How does a binder grip a small greasy patch ringed by charges? That is the problem on this mostly helical face of a bacterial carbonic anhydrase, where leucine and valine lie among glutamate, aspartate and lysine. Covering hydrocarbon is generally favorable, but burying a charge without a partner is costly. Nothing here has been made or tested: the structures and binding effects are all computed.

Target sequence: MNKHNCQNIVFHCIDFRLINETNDFIKNNYGECDIVSVAGSSKEIADGNNYLLKQIEISHNLHHSVKVILIHHSDCGAYKASYQFNNSKEEKDKQVEDMLKTELIIKEKFPDMTVEKVWAELEEDNVIFSKI

Starting binder, a 93-residue minibinder: NVSEEELIEVIEKYDIKDLFVQVALKNMIEYGGEGLGLKENLKELVSILSKFKKFEERVKKEGDENSPESKAERQALKDELFAFYAKVFKAIQ

Structure prediction before any mutation:
């Protein structure tokens, strides 16, 4: 274990249905990470929430992280509470749009960090993770 | 269609200093490739960059970068650029 260093900070949704699969995905692909579990993942950063940006700043300055991982998932309660979608494609489009916006916000504020965007699709008996 | 070289030439012509614009353009080149190659999309991008350039020149001349009016104008331009980027990204996905 590095003393106080980790390469990555991850944002993912609080949704209990995915928590085990999400933790496994994070561990297998990124190792030890700072973790921010928040309803809608990066939704609040896209909406202008400075508190969540502060979490990235803390991770970058104190743990020397260089990459932000945004994990959004299908059938998200936070998104359905905020928006009216006619179908799942419209929801995914909005979530992807927010991940794109969050990426630009992060890169502007932390020019030496990179961002990865991940989509977690809830299926009947598994969760499929793909890179956006 | 417009080549990556032509796109870079257009971007460099405007010499936009705003970091948000620079990050957005870099991401568009990296992720938006062929979508940016459509002439209609390039024309829209040029219009947006022209507005940013005029904004930067006005703010530099008047020294009012931090005024509420200038902050609101910059935010509107950022929103316009982002809406363009999201459209181009969606078209190639």

The binder presents its second and fourth helices to the target. Each round mutates the parent sequence, the best binder so far, which at first is the starting design.

Does the D15N/V46K/K90R variant retain less affinity for the target than the parent sequence?

Prediction: Yes, far less, with no reliable placement on the target. In the parent, binder Asp15 and Val46 make no steady target contact, while Lys90 forms a salt bridge with target Asp93 near the like-charged target Lys89. Arginine keeps that positive charge, so the contacts do not explain the loss.

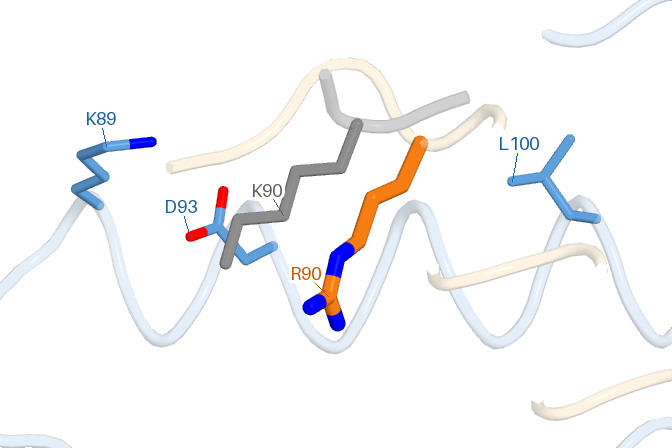
K90R beside target Lys89, Asp93 and Leu100, with the old side chain gray, the new one orange and target residues blue. Each close-up shows one of several predicted models, with close polar atoms joined by dashes; only those that persist from model to model count as bonds in the text.

What does N27K/R74F/F82I do to binding?

Prediction: It weakens binding greatly and leaves the pose uncertain. Binder Asn27 normally hydrogen bonds to target Glu103 and Lys107, Arg74 pairs with target Glu108, and Phe82 rests against target Glu97, Leu100, Lys101 and Leu104. Losing a charge pair or that broad aromatic cover could each be responsible.

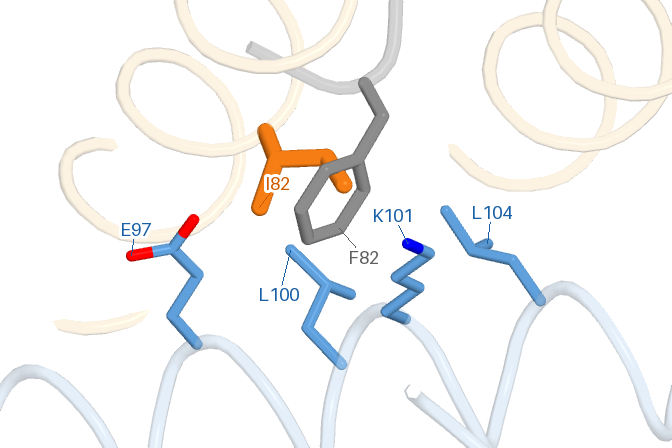
F82I with target Glu97, Leu100, Lys101 and Leu104.

Does V23I/R74E/F89S tend to improve or spoil binding?

Prediction: It spoils it badly, and no convincing complex emerges. The parent's Val23 sits against target Leu104 and Lys107, and its Phe89 covers target Val96, Leu100 and Ile132. Serine is too small and polar to offer similar cover, and binder Glu74 would probably repel target Glu108.

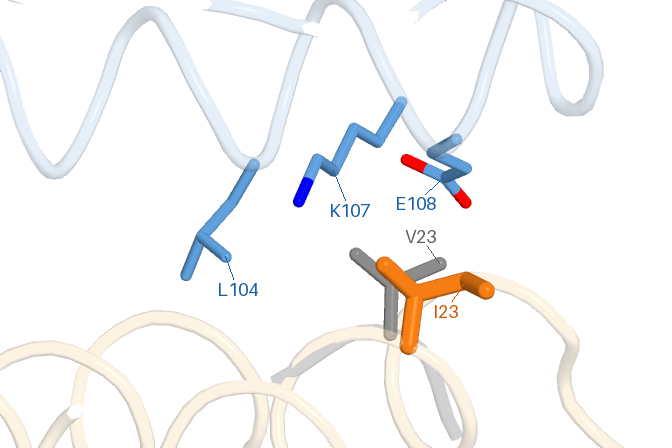
V23I, overlaid on the parent's pose, with target Leu104, Lys107 and Glu108.

Does the L19F/Y31L/Y85I variant retain less affinity than its parent?

Prediction: Yes, much less, and its position is unresolved. In the parent, Leu19 leans on target Glu108, Tyr31 grazes target Glu103 and Lys117, and Tyr85 lies over target Leu100 and Leu104. The new side chains are all hydrophobic, which suggests that greasiness cannot stand in for shape.

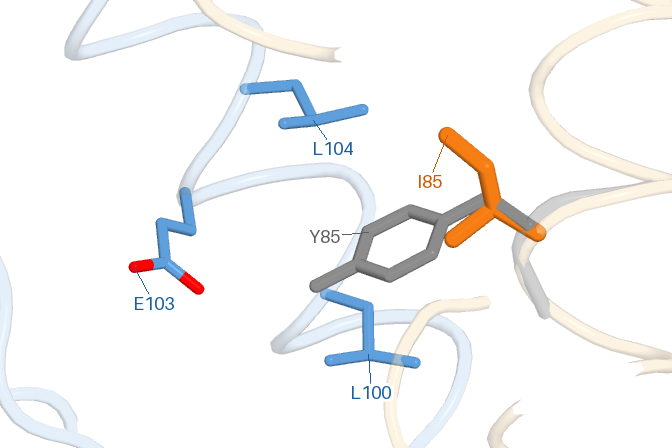
Y85I, overlaid on the parent's pose, with target Leu100, Glu103 and Leu104.

What does V23A/R74Y/Y85F do to binding?

Prediction: It weakens binding sharply, with no dependable pose. On the binder, Ala23 offers target Leu104 and Lys107 less surface than valine, and Tyr74 cannot form the salt bridge to target Glu108. Phe85 keeps the ring that covers the target's leucines, but the effect of removing its hydroxyl cannot be separated out.

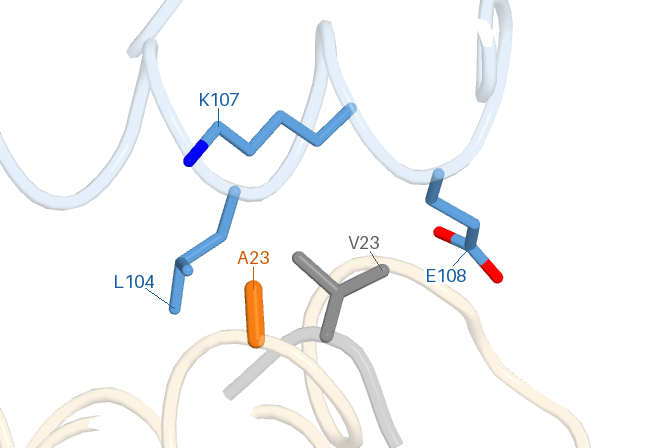
V23A, overlaid on the parent's pose, with target Leu104, Lys107 and Glu108.

Is F20E/F82H/K90Y likely to improve or spoil binding?

Prediction: It spoils it severely, leaving no clear placement. Binder Phe20 lies against target Leu104 and Glu108, an unpromising place for a negative charge. Histidine at binder position 82 is smaller and more polar than the ring it replaces, and Tyr90 gives up the charge that pairs with target Asp93.

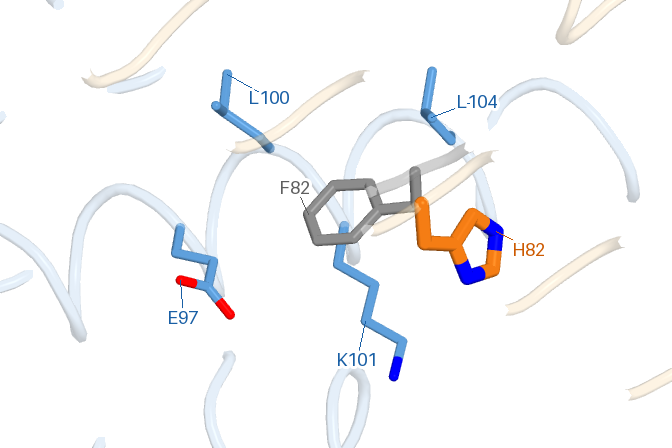
F82H, overlaid on the parent's pose, with target Glu97, Leu100, Lys101 and Leu104.

Does the N27A/A86L/K90R variant retain less affinity than the parent sequence?

Prediction: No, it holds more, and it becomes the new parent. Binder Leu86 presses against target Glu97, which alanine only brushed. Arg90 trades lysine's pairing with target Asp93 for a salt bridge to target Glu97 and a hydrogen bond to the Asp93 backbone.

Binder Ala27 gives up asparagine's hydrogen bonds, and both it and Ala24 now only skim target Leu104. In this new parent, however, Tyr31 hydrogen bonds to target Glu103 and Lys117. The gains plausibly outweigh the losses, though no single mutation can take the credit.

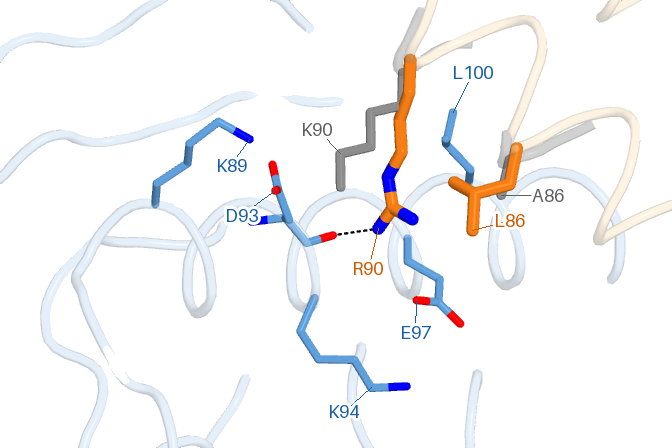
K90R and A86L with target Lys89, Asp93, Lys94, Glu97 and Leu100.

What does L86R/F89I/R90Y do to binding?

Prediction: It weakens binding greatly, and the pose becomes doubtful. Both of the binder's recent contacts with target Glu97 are altered, and the ring over target Val96 and Leu100 is removed. Binder Arg86 could in principle pair with that glutamate, but the set fails despite this possibility.

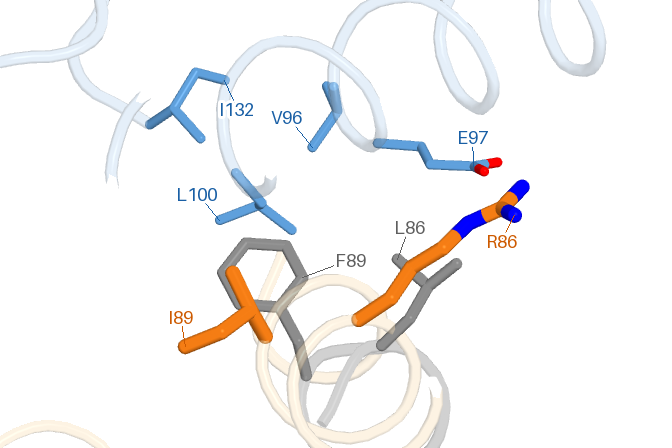
F89I and L86R, overlaid on the parent's pose, with target Val96, Glu97, Leu100 and Ile132.

Would F20Q/F82L/Y85F improve or spoil binding?

Prediction: It spoils it badly, with no trustworthy pose. All three of the parent's rings at these positions touch target Leu104. Polar glutamine and smaller leucine probably leave it less well covered, and the mild tyrosine swap again cannot be judged alone.

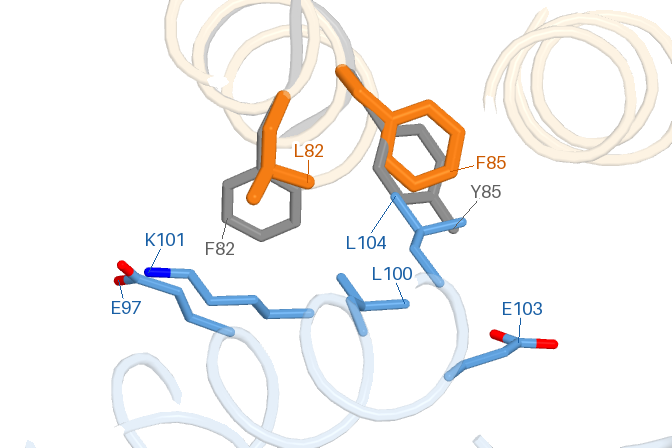
F82L and Y85F, overlaid on the parent's pose, with target Glu97, Leu100, Lys101, Glu103 and Leu104.

Does the A27R/L86V/F89L variant retain less affinity than its parent?

Prediction: Yes, far less, and it finds no settled position. Binder Arg27 adds bulk and charge where alanine just reaches target Leu104. Val86 and Leu89 are smaller than the side chains contacting target Glu97, Val96 and Leu100, so crowding at one spot and gaps at another may both contribute.

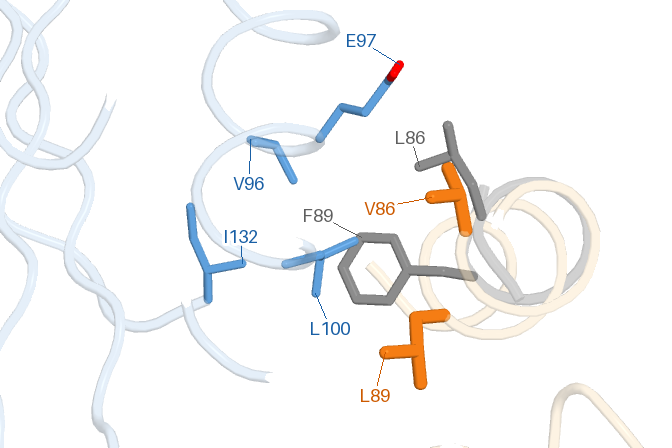
F89L and L86V with target Val96, Glu97, Leu100 and Ile132.

What does F82L/Y85W/L86V do to binding?

Prediction: It weakens binding greatly, although the variant still docks. Binder Leu82 keeps contact with target Lys101 but loses Glu97, Leu100 and Leu104. Trp85, despite its size, only grazes the two leucines, while Val86 still meets target Glu97. Poorer coverage of the leucine pair is the likeliest explanation.

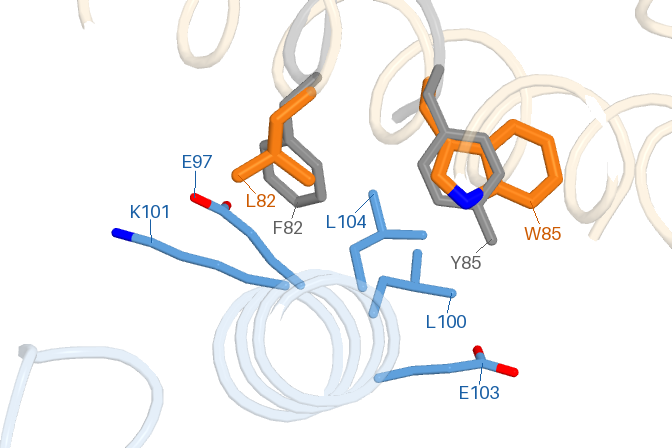
F82L and Y85W with target Glu97, Leu100, Lys101, Glu103 and Leu104.

Does L19S/Y85M/L86K tend to improve or spoil binding?

Prediction: It spoils it severely, and the placement is uncertain. Binder Ser19 has little reach toward target Glu108, and flexible Met85 may cover target Leu100 and Leu104 less well than a flat ring. Lys86 offers target Glu97 an opposite charge in place of leucine's packing, but does not rescue the set.

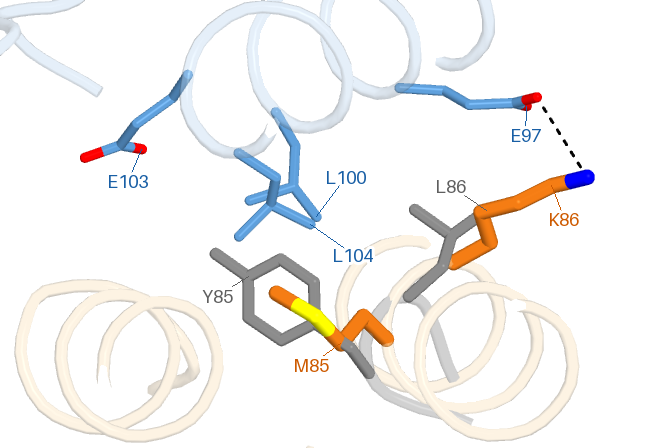
Y85M and L86K with target Glu97, Leu100, Glu103 and Leu104.

Does the Y31R/Y85I/R90K variant retain less affinity than the parent sequence?

Prediction: Yes, much less, with no credible pose. The hydroxyl of binder Tyr31 can both donate and accept hydrogen bonds, suiting target Glu103 and Lys117, whereas arginine would suit only the glutamate. The binder also loses its ring at 85, and Lys90 may not reproduce arginine's hold on target Asp93 and Glu97.

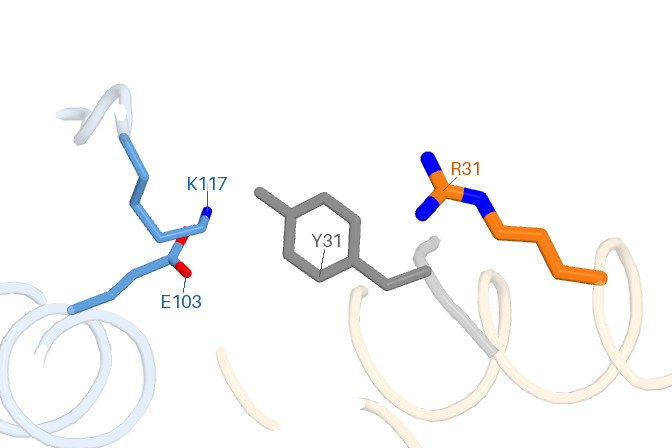
Y31R, overlaid on the parent's pose, with target Glu103 and Lys117.

What does Y31L/Y85L/R90E do to binding?

Prediction: It weakens binding sharply, leaving the complex ill defined. Binder Leu31 has no polar group for target Glu103 and Lys117, and Leu85 offers the target's leucines less surface than tyrosine. Glu90 puts a negative charge beside target Asp93 and Glu97, probably turning attraction into repulsion.

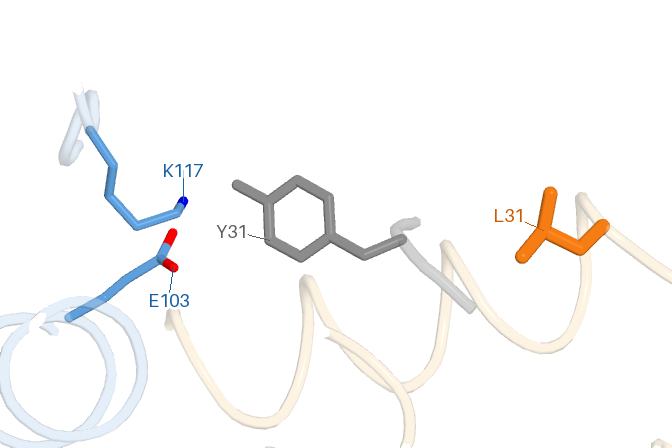
Y31L, overlaid on the parent's pose, with target Glu103 and Lys117.

Is V23T/A24M/K78R likely to improve or spoil binding?

Prediction: It spoils it, though less drastically than the earlier losses. Binder Thr23 keeps valine's contacts with target Leu104 and Lys107, and Met24 gains a firmer contact with that leucine. But Arg78 loses lysine's faint touch on target Glu108, and the unchanged Arg74 loses its salt bridge there, which may cancel the benefit of the extra packing.

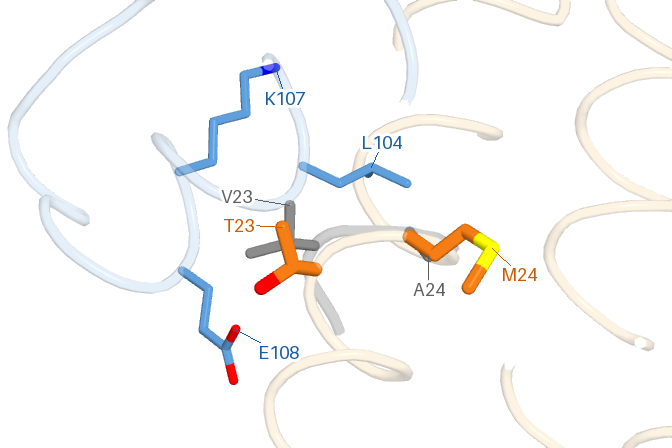
V23T and A24M with target Leu104, Lys107 and Glu108.

Does the L19R/D64T/F89Y variant retain less affinity than its parent?

Prediction: No, it holds more, and all three mutations are carried forward. Binder Arg19 lies against target Glu108 as leucine did and adds a hydrogen bond to its backbone. Tyr89 stays on target Leu100 but loses steady contact with Val96, and binder position 64, in a loop, makes no steady target contact before or after. The new hydrogen bond is a plausible contributor, but is not tested alone.

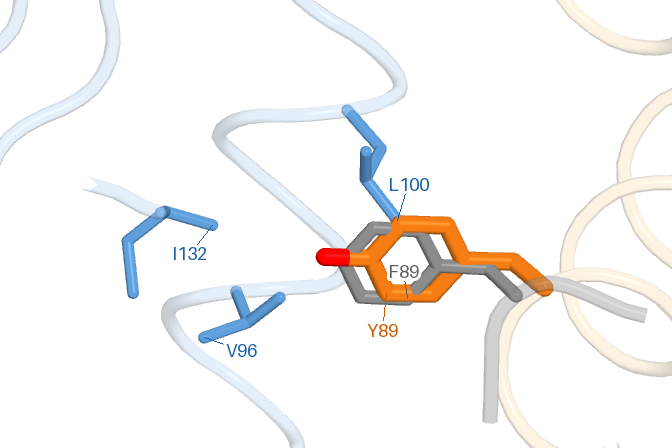
F89Y with target Val96, Leu100 and Ile132.

What does R19H/V23L/A24R do to binding?

Prediction: It weakens binding greatly, with no reliable pose. Binder His19 is shorter than arginine and may miss the backbone of target Glu108. Leu23 and Arg24 both add bulk beside target Leu104 and could hold the second helix away from the surface.

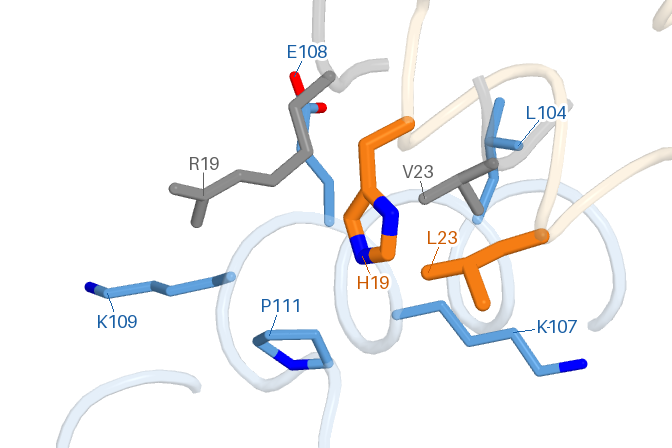
V23L and R19H with target Leu104, Lys107, Glu108, Lys109 and Pro111.

Would L7I/D15N/G32A improve or spoil binding?

Prediction: It improves it, and the variant becomes the parent. None of these binder positions makes steady target contact before or after, so contacts do not explain the gain. Alanine generally favors a helix more than glycine, and Ala32 may steady the helix carrying Tyr31. Since D15N and K90R have now both appeared in successful sets, V46K is the natural suspect in the first round, although the backgrounds differ.

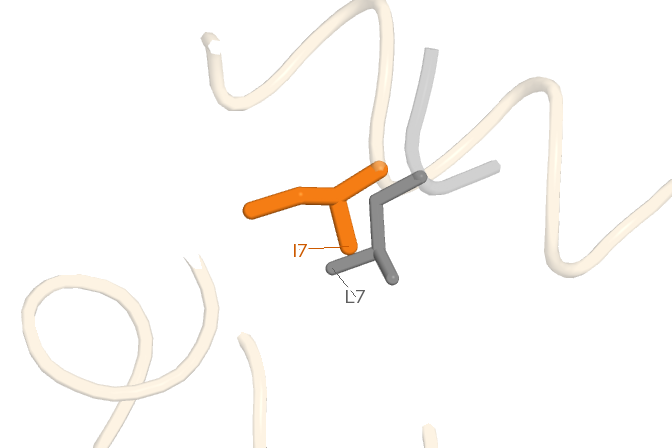
L7I, with no target residue near enough to be drawn.

This last variant is the best overall. It combines N27A/A86L/K90R, L19R/D64T/F89Y and L7I/D15N/G32A, and is predicted to bind far better than the starting design, with a confidently modelled interface.

Final binder: NVSEEEIIEVIEKYNIKDRFVQVALKAMIEYAGEGLGLKENLKELVSILSKFKKFEERVKKEGTENSPESKAERQALKDELFAFYLKVYRAIQ

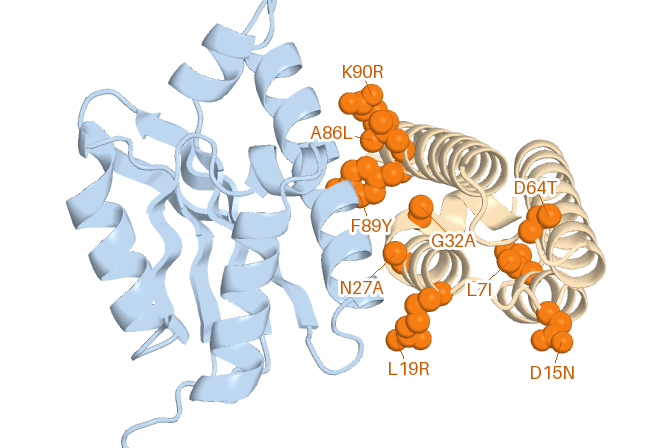
The final complex, with the target pale blue, the binder pale orange and side chains that differ from the start as orange spheres.

What does this target want from a binder?

The predictions favor aromatic cover over target Leu100 and Leu104, supplied by binder Phe20, Phe82, Tyr85 and Tyr89, with compact Val23 alongside. Position 89 accepts phenylalanine or tyrosine, and in the final model Tyr89 also reaches target Val96.

Around that center, they favor matched partners for the target's charges. Binder Arg74 pairs with target Glu108, while Arg19 rests against the same residue, although its backbone hydrogen bond is absent from the final model. Binder Tyr31 hydrogen bonds to target Glu103 and Lys117. Binder Leu86 and Arg90 hold target Glu97 by packing and charge respectively, and Arg90 also bonds to the backbone of target Asp93.

The predictions disfavor replacing the central rings with aliphatic or small polar side chains, placing acids at binder positions 20, 74 or 90, and putting long, positively charged side chains at 24 or 27. Because the mutations always come in threes, these preferences are inferred from combinations and are not established for any residue alone.